The binder, a nanobody, covers a mostly helical surface of a Sigma-70-like protein from Dinghuibacter, where aromatic and aliphatic side chains lie alongside charged ones.

Target sequence: MPDGQLVALLVKGDFAAYGQLIRRHQLLINKLGFVLTGDRKRASELVVATLMVLWTEREKVKDTIPFPCYLLELIVRLHKRNPPYLSDN

Starting nanobody: EVQLVESGGGLVQAGGSLRLSCAASGSTISNNFMRWYRQAPGKQRELVASIFPGDFTTYVDSVKGRFTISRDNAENTLYLQMNSLKPEDTAVYYCWDLQASPNGGKYWGQGTQVTVSS

Folding the sequences together gives this model.
């Protein structure tokens, strides 16, 4: 199933589409996390936060750009904020 | 209210296995973001594994291939299967749950001790 169809399902809250988009693009987002942070532990935290925000803001996902480009925009935006969703104290 | 109770910890020899349970009450955990964390003496609490809506899972490098996070929606319970345990896995293990509205918020369990002897 093309990314565009999966994104349409994700926007509607489809769990299987969310999981398939993550699995398909996991290598990319992991590499982006490491490039941005320079540290495996911080990269993992940023990636997890990005995937959480992808779900919680799923209604805002753009279907007018390739999904990998949207992931890049999202992880960069989160990186530029102070370390965010994983401060669990 | 929402409560998380961990169990299944204990003393085990290196190379052994344990299965931790996190029983949730006061709300369902199906399709929530959930995590296992651990804290060794004198160290900061660290992420171990995460499970996402739709049951996609992630792990920190030090536990990949050895630990498996899962959940049973019928039992309302999160699990951590820990195989090939090492002394450096010794820690208090905590369950963490992110609840959607109206019960929104982050919830922690009280922890269960895992001790791995050499």
């Amino acid at each position: 199933m093309p990314d565009g169809q999966l994104v349409a399902l994700l926007v509607k809250g489809d769990f299987a589409a969310y999981g398939q988009l993550i699995r398909r693009h996991q290598l990319l987002i992991n590499k982006l996390g490491f490039v941005l942070t320079g540290d495996r532990k911080r990269a993992s935290e940023l990636v997890v936060a990005t995937l959480m925000v992808l779900w919680t803001e799923r209604e805002k996902v753009k279907d007018t750009i390739p999904f990998p480009c949207y992931l890049l925009e999202l992880i960069v935006r989160l990186h530029k904020r102070n370390p965010p969703y994983l401060s669990d104290n | 209210e929402v409560q998380l109770v961990e169990s299944g910890g204990g003393l085990v020899q290196a190379g052994g296995s344990l299965r931790l349970s996190c029983a949730a009450s006061g709300s369902t955990i199906s399709n929530n973001f959930m995590r296992w964390y651990r804290q060794a003496p004198g160290k900061q609490r660290e992420l171990v594994a995460s499970i996402f809506p739709g049951d996609f899972t992630t792990y920190v490098d030090s536990v990949k291939g050895r630990f498996t996070i899962s959940r049973d929606n019928a039992e309302n319970t999160l699990y951590l299967q820990m195989n090939s345990l090492k002394p450096e896995d010794t820690a208090v293990y905590y369950c963490w749950d992110l609840q959607a509205s109206p019960n929104g918020g982050k919830y922690w369990g009280q922890g269960t001790q895992v001790t791995v002897s050499s």

All structures and effects described here are computed, not measured. Residues are numbered sequentially along each chain, without an antibody numbering scheme. Each candidate makes replacements in the working design, the best nanobody so far, and is compared with it.

## Candidate 1: F33L

Binder Phe33, in CDR1, rests against target Met52 and Trp55. Should I expect F33L to leave binding intact, or change it?

Prediction: Change it, much for the worse. No reliable pose emerges. Leucine is still hydrophobic, so the broad, flat ring seems to matter.

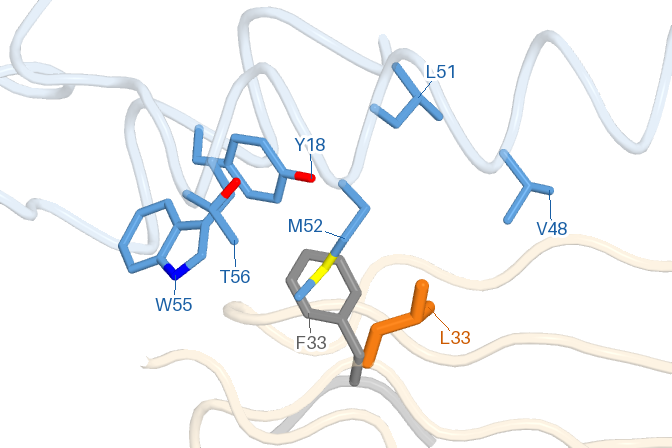
F33L near target Met52 and Trp55, with the old side chain gray, the new one orange and target residues blue. Dashes in these pictures mark polar contacts in a single prediction; the description keeps to bonds found in a majority of the models.

## Candidate 2: G54K

Binder Gly54, in CDR2, grazes target Phe15. Is G54K expected to favour binding or disfavour it?

Prediction: It strongly disfavours it. The nanobody cannot be placed with confidence. The loop may need glycine's small size or backbone freedom.

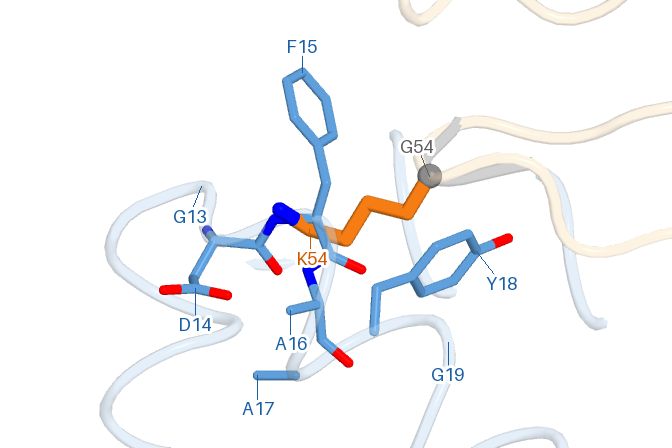
G54K near target Phe15 and Gly19.

## Candidate 3: K106R

Binder Lys106, in CDR3, only just reaches target Asp88. Is modelled binding worse or better with K106R?

Prediction: Neither; about unchanged. Arginine forms a salt bridge with Asp88, perhaps too exposed to water to add much. The working design keeps lysine.

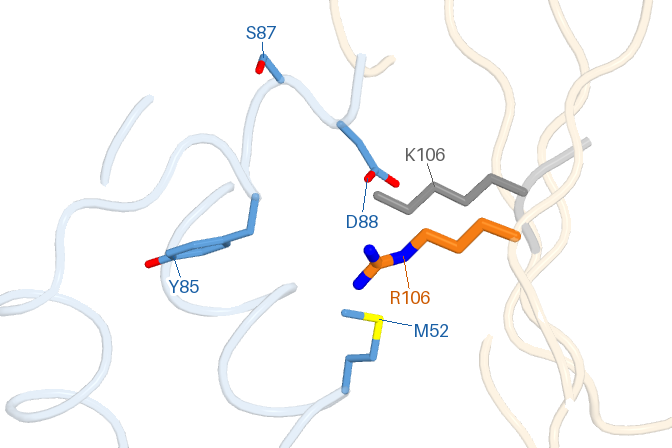
K106R near target Asp88.

## Candidate 4: F33Y

F33Y adds a hydroxyl to the CDR1 ring that meets target Met52 and Trp55. Is the interaction likely to be reinforced?

Prediction: No, likely undermined severely. The pose becomes uncertain. Given the leucine result, this position appears to need a side chain both aromatic and nonpolar.

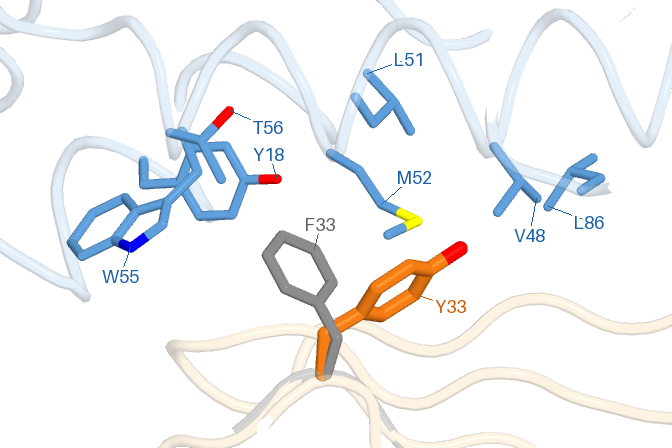
F33Y near target Met52 and Trp55.

## Candidate 5: F52Q and Q99D

Binder Phe52, in CDR2, lies against target Tyr18 and Leu51, while Gln99, in CDR3, has no consistent partner. Is the F52Q, Q99D variant predicted to bind more strongly or more weakly than the working design?

Prediction: Far more weakly. No dependable complex forms. Lost aromatic packing is a plausible cause, but the new charge could contribute.

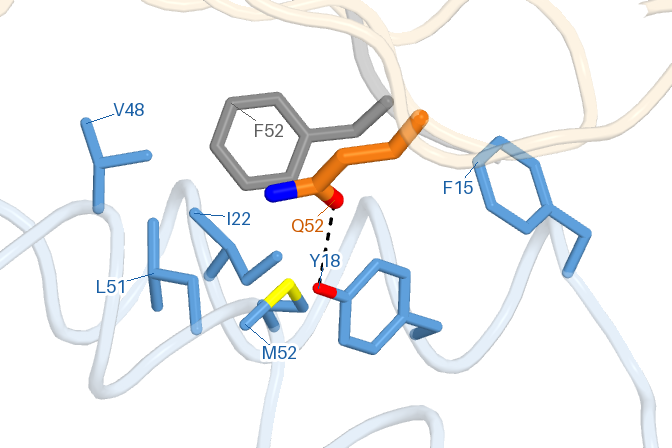
F52Q near target Tyr18 and Leu51.

## Candidate 6: N31T and P53Y

Binder Asn31 (CDR1) and Pro53 (CDR2) both contact target Phe15, and the proline also meets target Trp55. Should I expect N31T with P53Y to leave binding intact, or change it?

Prediction: Change it, greatly for the worse. The nanobody finds no clear placement. Tyrosine may crowd the proline's space, though neither replacement is tested alone.

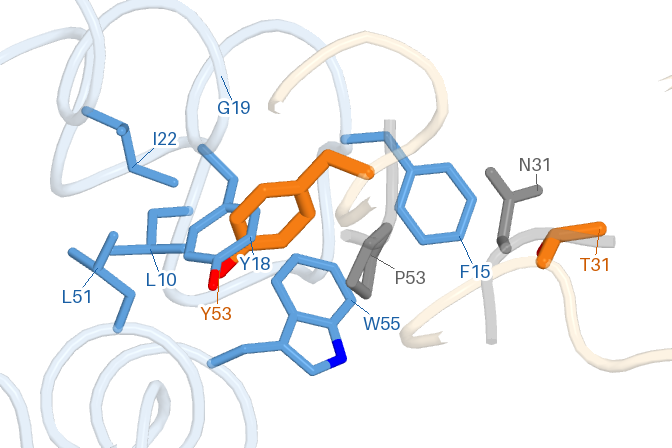
P53Y and N31T near target Phe15 and Trp55.

## Candidate 7: G54N

G54N puts a modest polar side chain where the CDR2 glycine brushes target Phe15. Is it expected to favour binding or disfavour it?

Prediction: It disfavours it heavily. No trustworthy pose results. Asparagine is neutral, so size or loop shape explains this and the lysine result better than charge does.

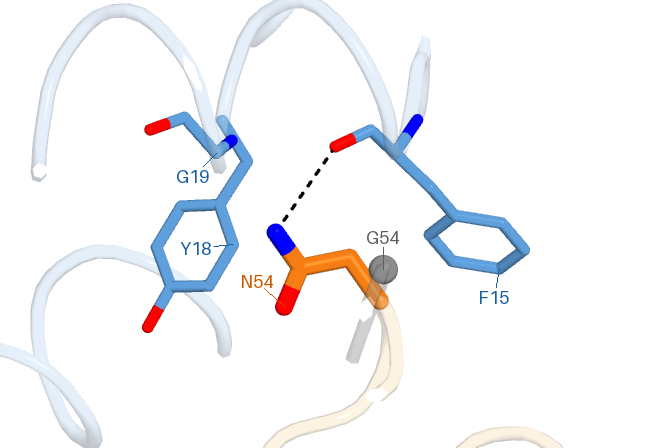
G54N near target Phe15, Tyr18 and Gly19.

## Candidate 8: S50L and G54K

In CDR2, Ser50 lightly touches target Val48, as Gly54 does target Phe15. Is modelled binding worse or better with S50L and G54K?

Prediction: Much worse. The arrangement is unresolved. G54K alone does similar damage, so leucine offers no rescue, and its own effect is unknown.

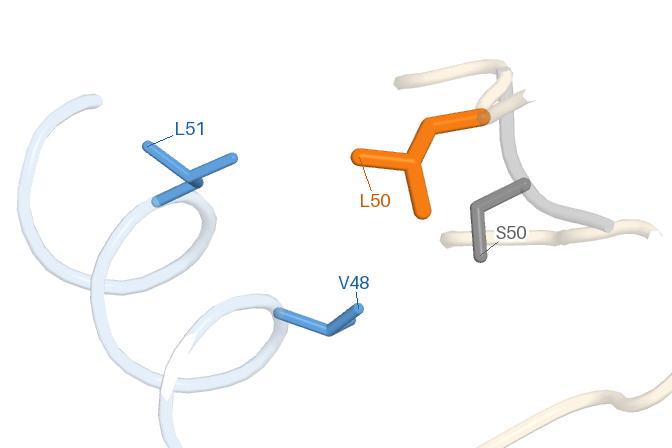
S50L near target Val48 and Leu51.

## Candidate 9: F56Y and K106D

Binder Phe56, in CDR2, leans on target Ile22 and Arg23, while binder Lys106 skims target Asp88. Is the interaction likely to be reinforced by F56Y with K106D?

Prediction: No, likely undermined badly. There is no reliable pose to inspect. The new aspartate might repel Asp88, but this pair cannot separate the two effects.

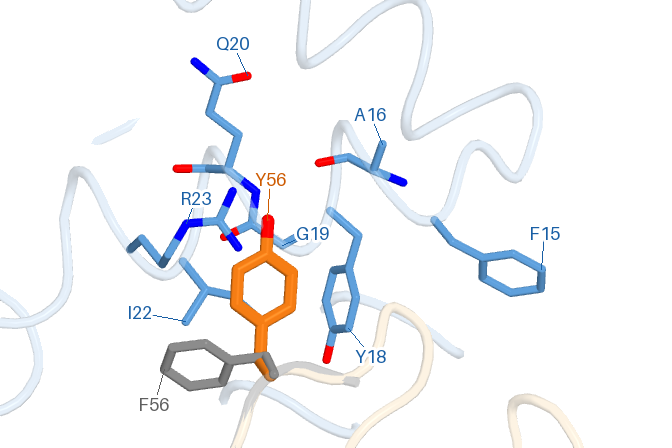
F56Y near target Ile22 and Arg23.

## Candidate 10: A100P

Binder Ala100, in CDR3, makes no lasting target contact. Is the A100P variant predicted to be a stronger or weaker binder than the working design?

Prediction: Much stronger. Pro100 nestles against target Phe15 and Trp55, and its backbone hydrogen-bonds to Trp55, which binder Pro53 no longer packs against. Proline may hold the loop in a shape that suits these rings. A100P joins the working design.

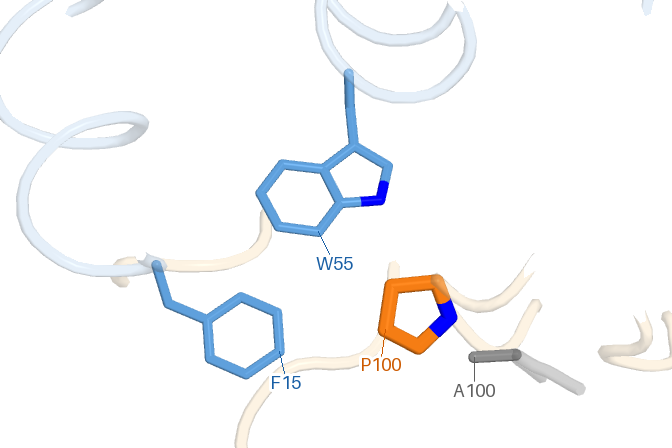
A100P near target Phe15 and Trp55.

## Candidate 11: N31Y

Binder Asn31 sits against target Phe15. Should I expect N31Y to leave binding intact, or change it?

Prediction: Change it, sharply for the worse. Tyrosine still meets Phe15. Binder Phe33 gains contact with target Thr56, while binder Pro53 loses target Tyr18. These small changes do not readily explain so large a drop.

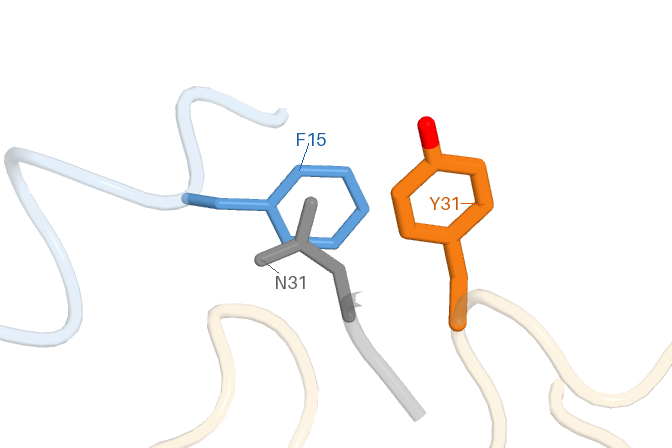
N31Y near target Phe15.

## Candidate 12: T57I and L98R

Binder Thr57 (CDR2) has no regular target partner, and Leu98 (CDR3) contacts target Met52. Are T57I and L98R together expected to favour binding or disfavour it?

Prediction: They favour it. Ile57 grazes target Gln26, and Arg98 keeps the Met52 contact, probably through its hydrocarbon stem. The contacts leave the gain unexplained, and neither replacement can claim it alone. Both are carried forward.

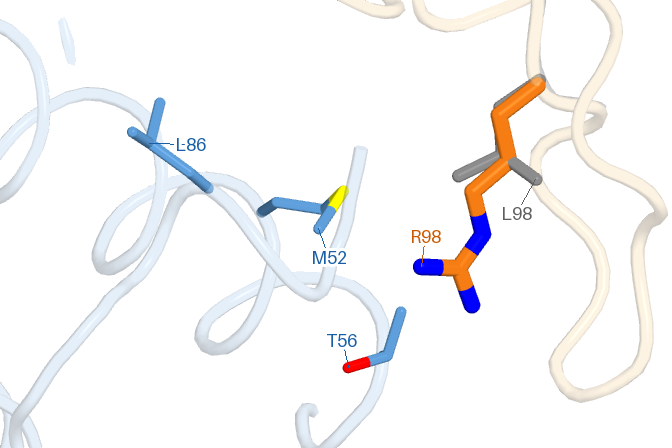
L98R near target Met52, Thr56 and Leu86.

## Candidate 13: F56Y

Binder Phe56 now lies among target Ile22, Arg23, Gln26 and Leu51. Is modelled binding worse or better with F56Y alone?

Prediction: Better. Tyrosine preserves that packing and adds a hydrogen bond to Gln26, the likely source of the gain. F56Y is kept. This casts suspicion on K106D in candidate 9, although the working design has changed since then.

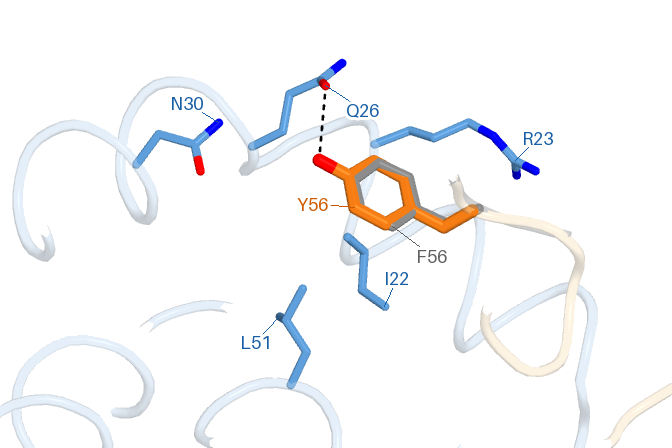
F56Y near target Ile22, Arg23, Gln26 and Leu51.

## Candidate 14: G54P

Binder Gly54 now makes a backbone hydrogen bond to target Arg23. Is the interaction likely to be reinforced by G54P?

Prediction: No, likely undermined greatly. No convincing pose appears. Proline restricts the backbone and, like lysine and asparagine, adds bulk, suggesting again that this turn depends on glycine.

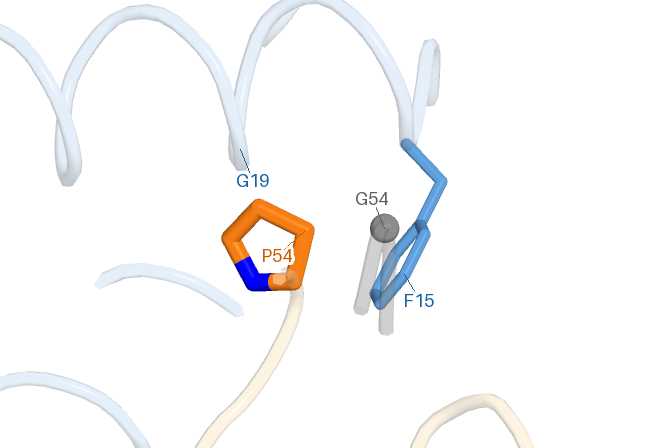
G54P near target Phe15 and Gly19.

## Candidate 15: N31A and F52R

Binder Asn31 meets target Phe15, and binder Phe52 fits against target Tyr18, Val48 and Leu51. Is the N31A, F52R variant predicted to be a stronger or weaker binder than the working design?

Prediction: Far weaker. The nanobody docks differently. Its Arg52 hydrogen-bonds to target Ser44 and forms a salt bridge with target Asp88, while its Ala31 faintly touches target Ile22, Gln26 and Leu51. A charge probably suits the original hydrophobic patch poorly, though N31A may share responsibility.

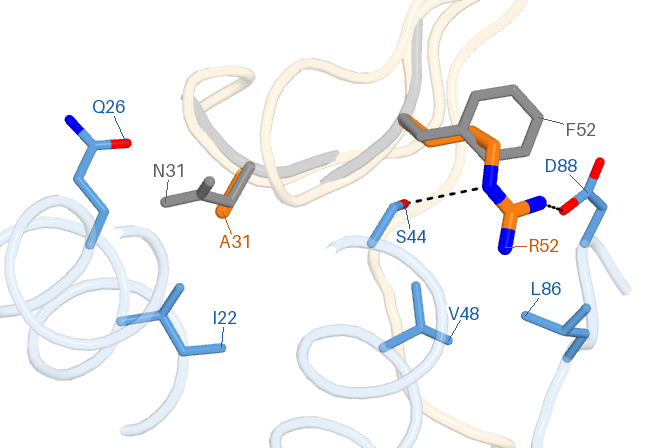
F52R and N31A with target Ile22, Gln26, Ser44 and Asp88.

## Candidate 16: F52V

F52V swaps the CDR2 ring beside target Tyr18, Val48 and Leu51 for a small, branched side chain. Should I expect it to leave binding intact, or change it?

Prediction: Change it, much for the worse. The placement becomes unreliable. Valine is nonpolar but presumably too short to span this patch, and every candidate lacking the ring fares poorly.

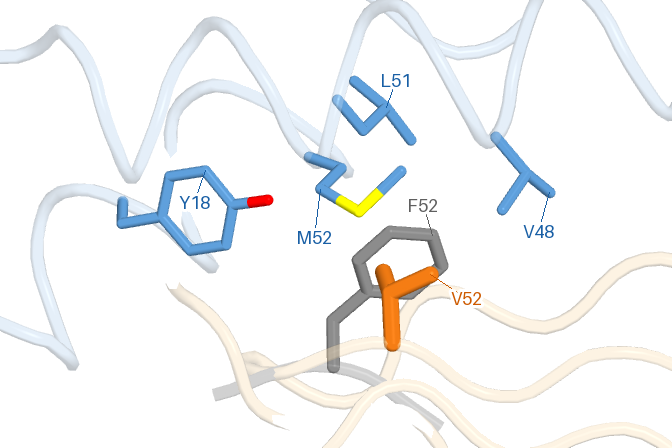
F52V near target Tyr18, Val48 and Leu51.

## Candidate 17: P100T

Binder Pro100 contacts target Phe15 and Trp55, with a backbone hydrogen bond to the latter. Is P100T expected to favour binding or disfavour it?

Prediction: Neither, it seems. Threonine keeps these interactions, and binder Trp108 gains contact with target Asn89. Filling this space better than alanine may therefore matter more than proline's rigidity. The working design retains proline.

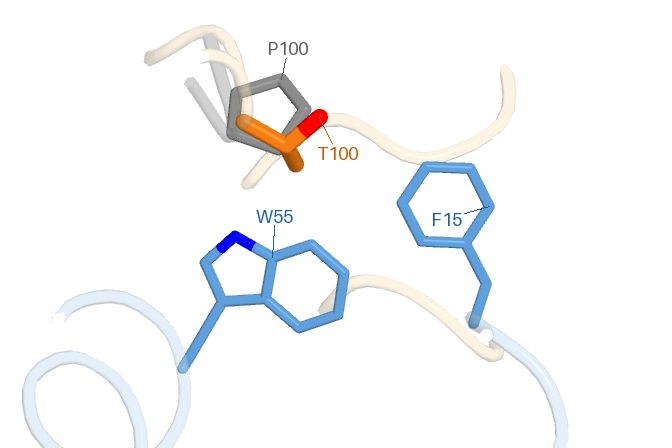
P100T near target Phe15 and Trp55.

## Candidate 18: P53V

Binder Pro53 rests on target Phe15 and Tyr18. Is modelled binding worse or better with P53V?

Prediction: Much worse. Valine keeps both partners and adds target Ile22, but the nanobody shifts. Binder Phe33, Tyr37 and Phe52 gain target Val48, Asp88 and Met52, respectively. Meanwhile, binder Phe33 loses target Trp55, binder Leu47 loses target Val48, and the salt bridge from binder Glu46 to target Lys41 breaks. Proline may set a CDR2 shape that aligns the wider interface.

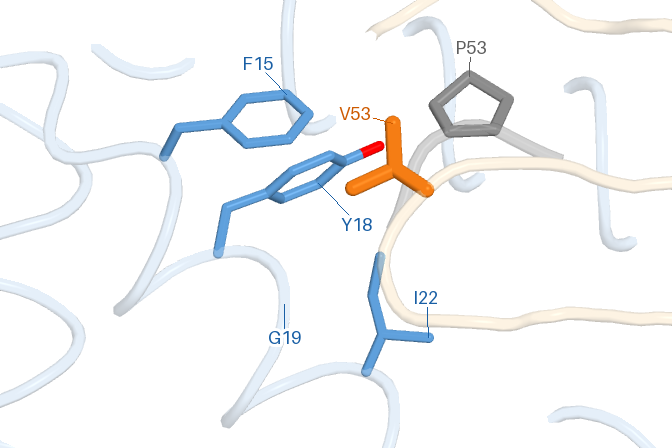
P53V near target Phe15, Tyr18 and Ile22.

## What this target wants

The best design overall carries T57I, L98R, F56Y and A100P, and is predicted to bind far better than the starting nanobody, with a confidently modelled interface.

Final sequence: EVQLVESGGGLVQAGGSLRLSCAASGSTISNNFMRWYRQAPGKQRELVASIFPGDYITYVDSVKGRFTISRDNAENTLYLQMNSLKPEDTAVYYCWDRQPSPNGGKYWGQGTQVTVSS

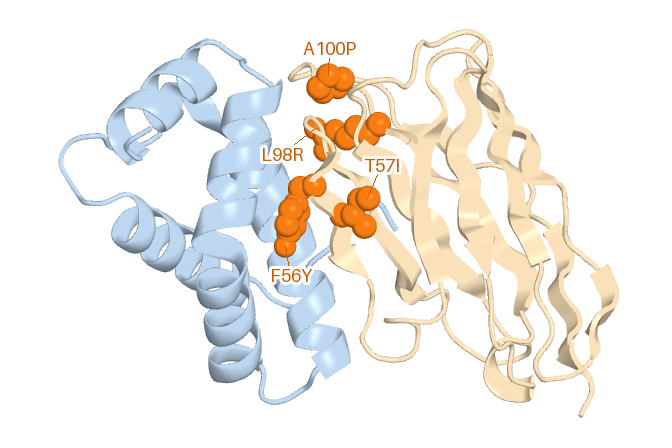
The final complex, with the target pale blue, the binder pale orange and side chains that differ from the start as orange spheres.

The predictions favour a hydrophobic centre built on the binder's phenylalanines: Phe33 against target Met52 and Trp55, and Phe52 against target Tyr18, Val48 and Leu51. They also favour proline or threonine at binder position 100 to engage target Phe15 and Trp55, and tyrosine at 56 to combine packing with a hydrogen bond to target Gln26. Binder Ile57 and Arg98 are supported only as a pair. Framework Glu46 and Asp61 form salt bridges with target Lys41 and Arg40, respectively, though neither is varied here.

The predictions argue against losing either central ring, adding a hydroxyl at binder position 33, putting tyrosine at 31, or disturbing Pro53 and Gly54 in CDR2. An extra contact, even a salt bridge to target Asp88, need not improve modelled binding, and new contacts seem most useful when the central packing stays in place.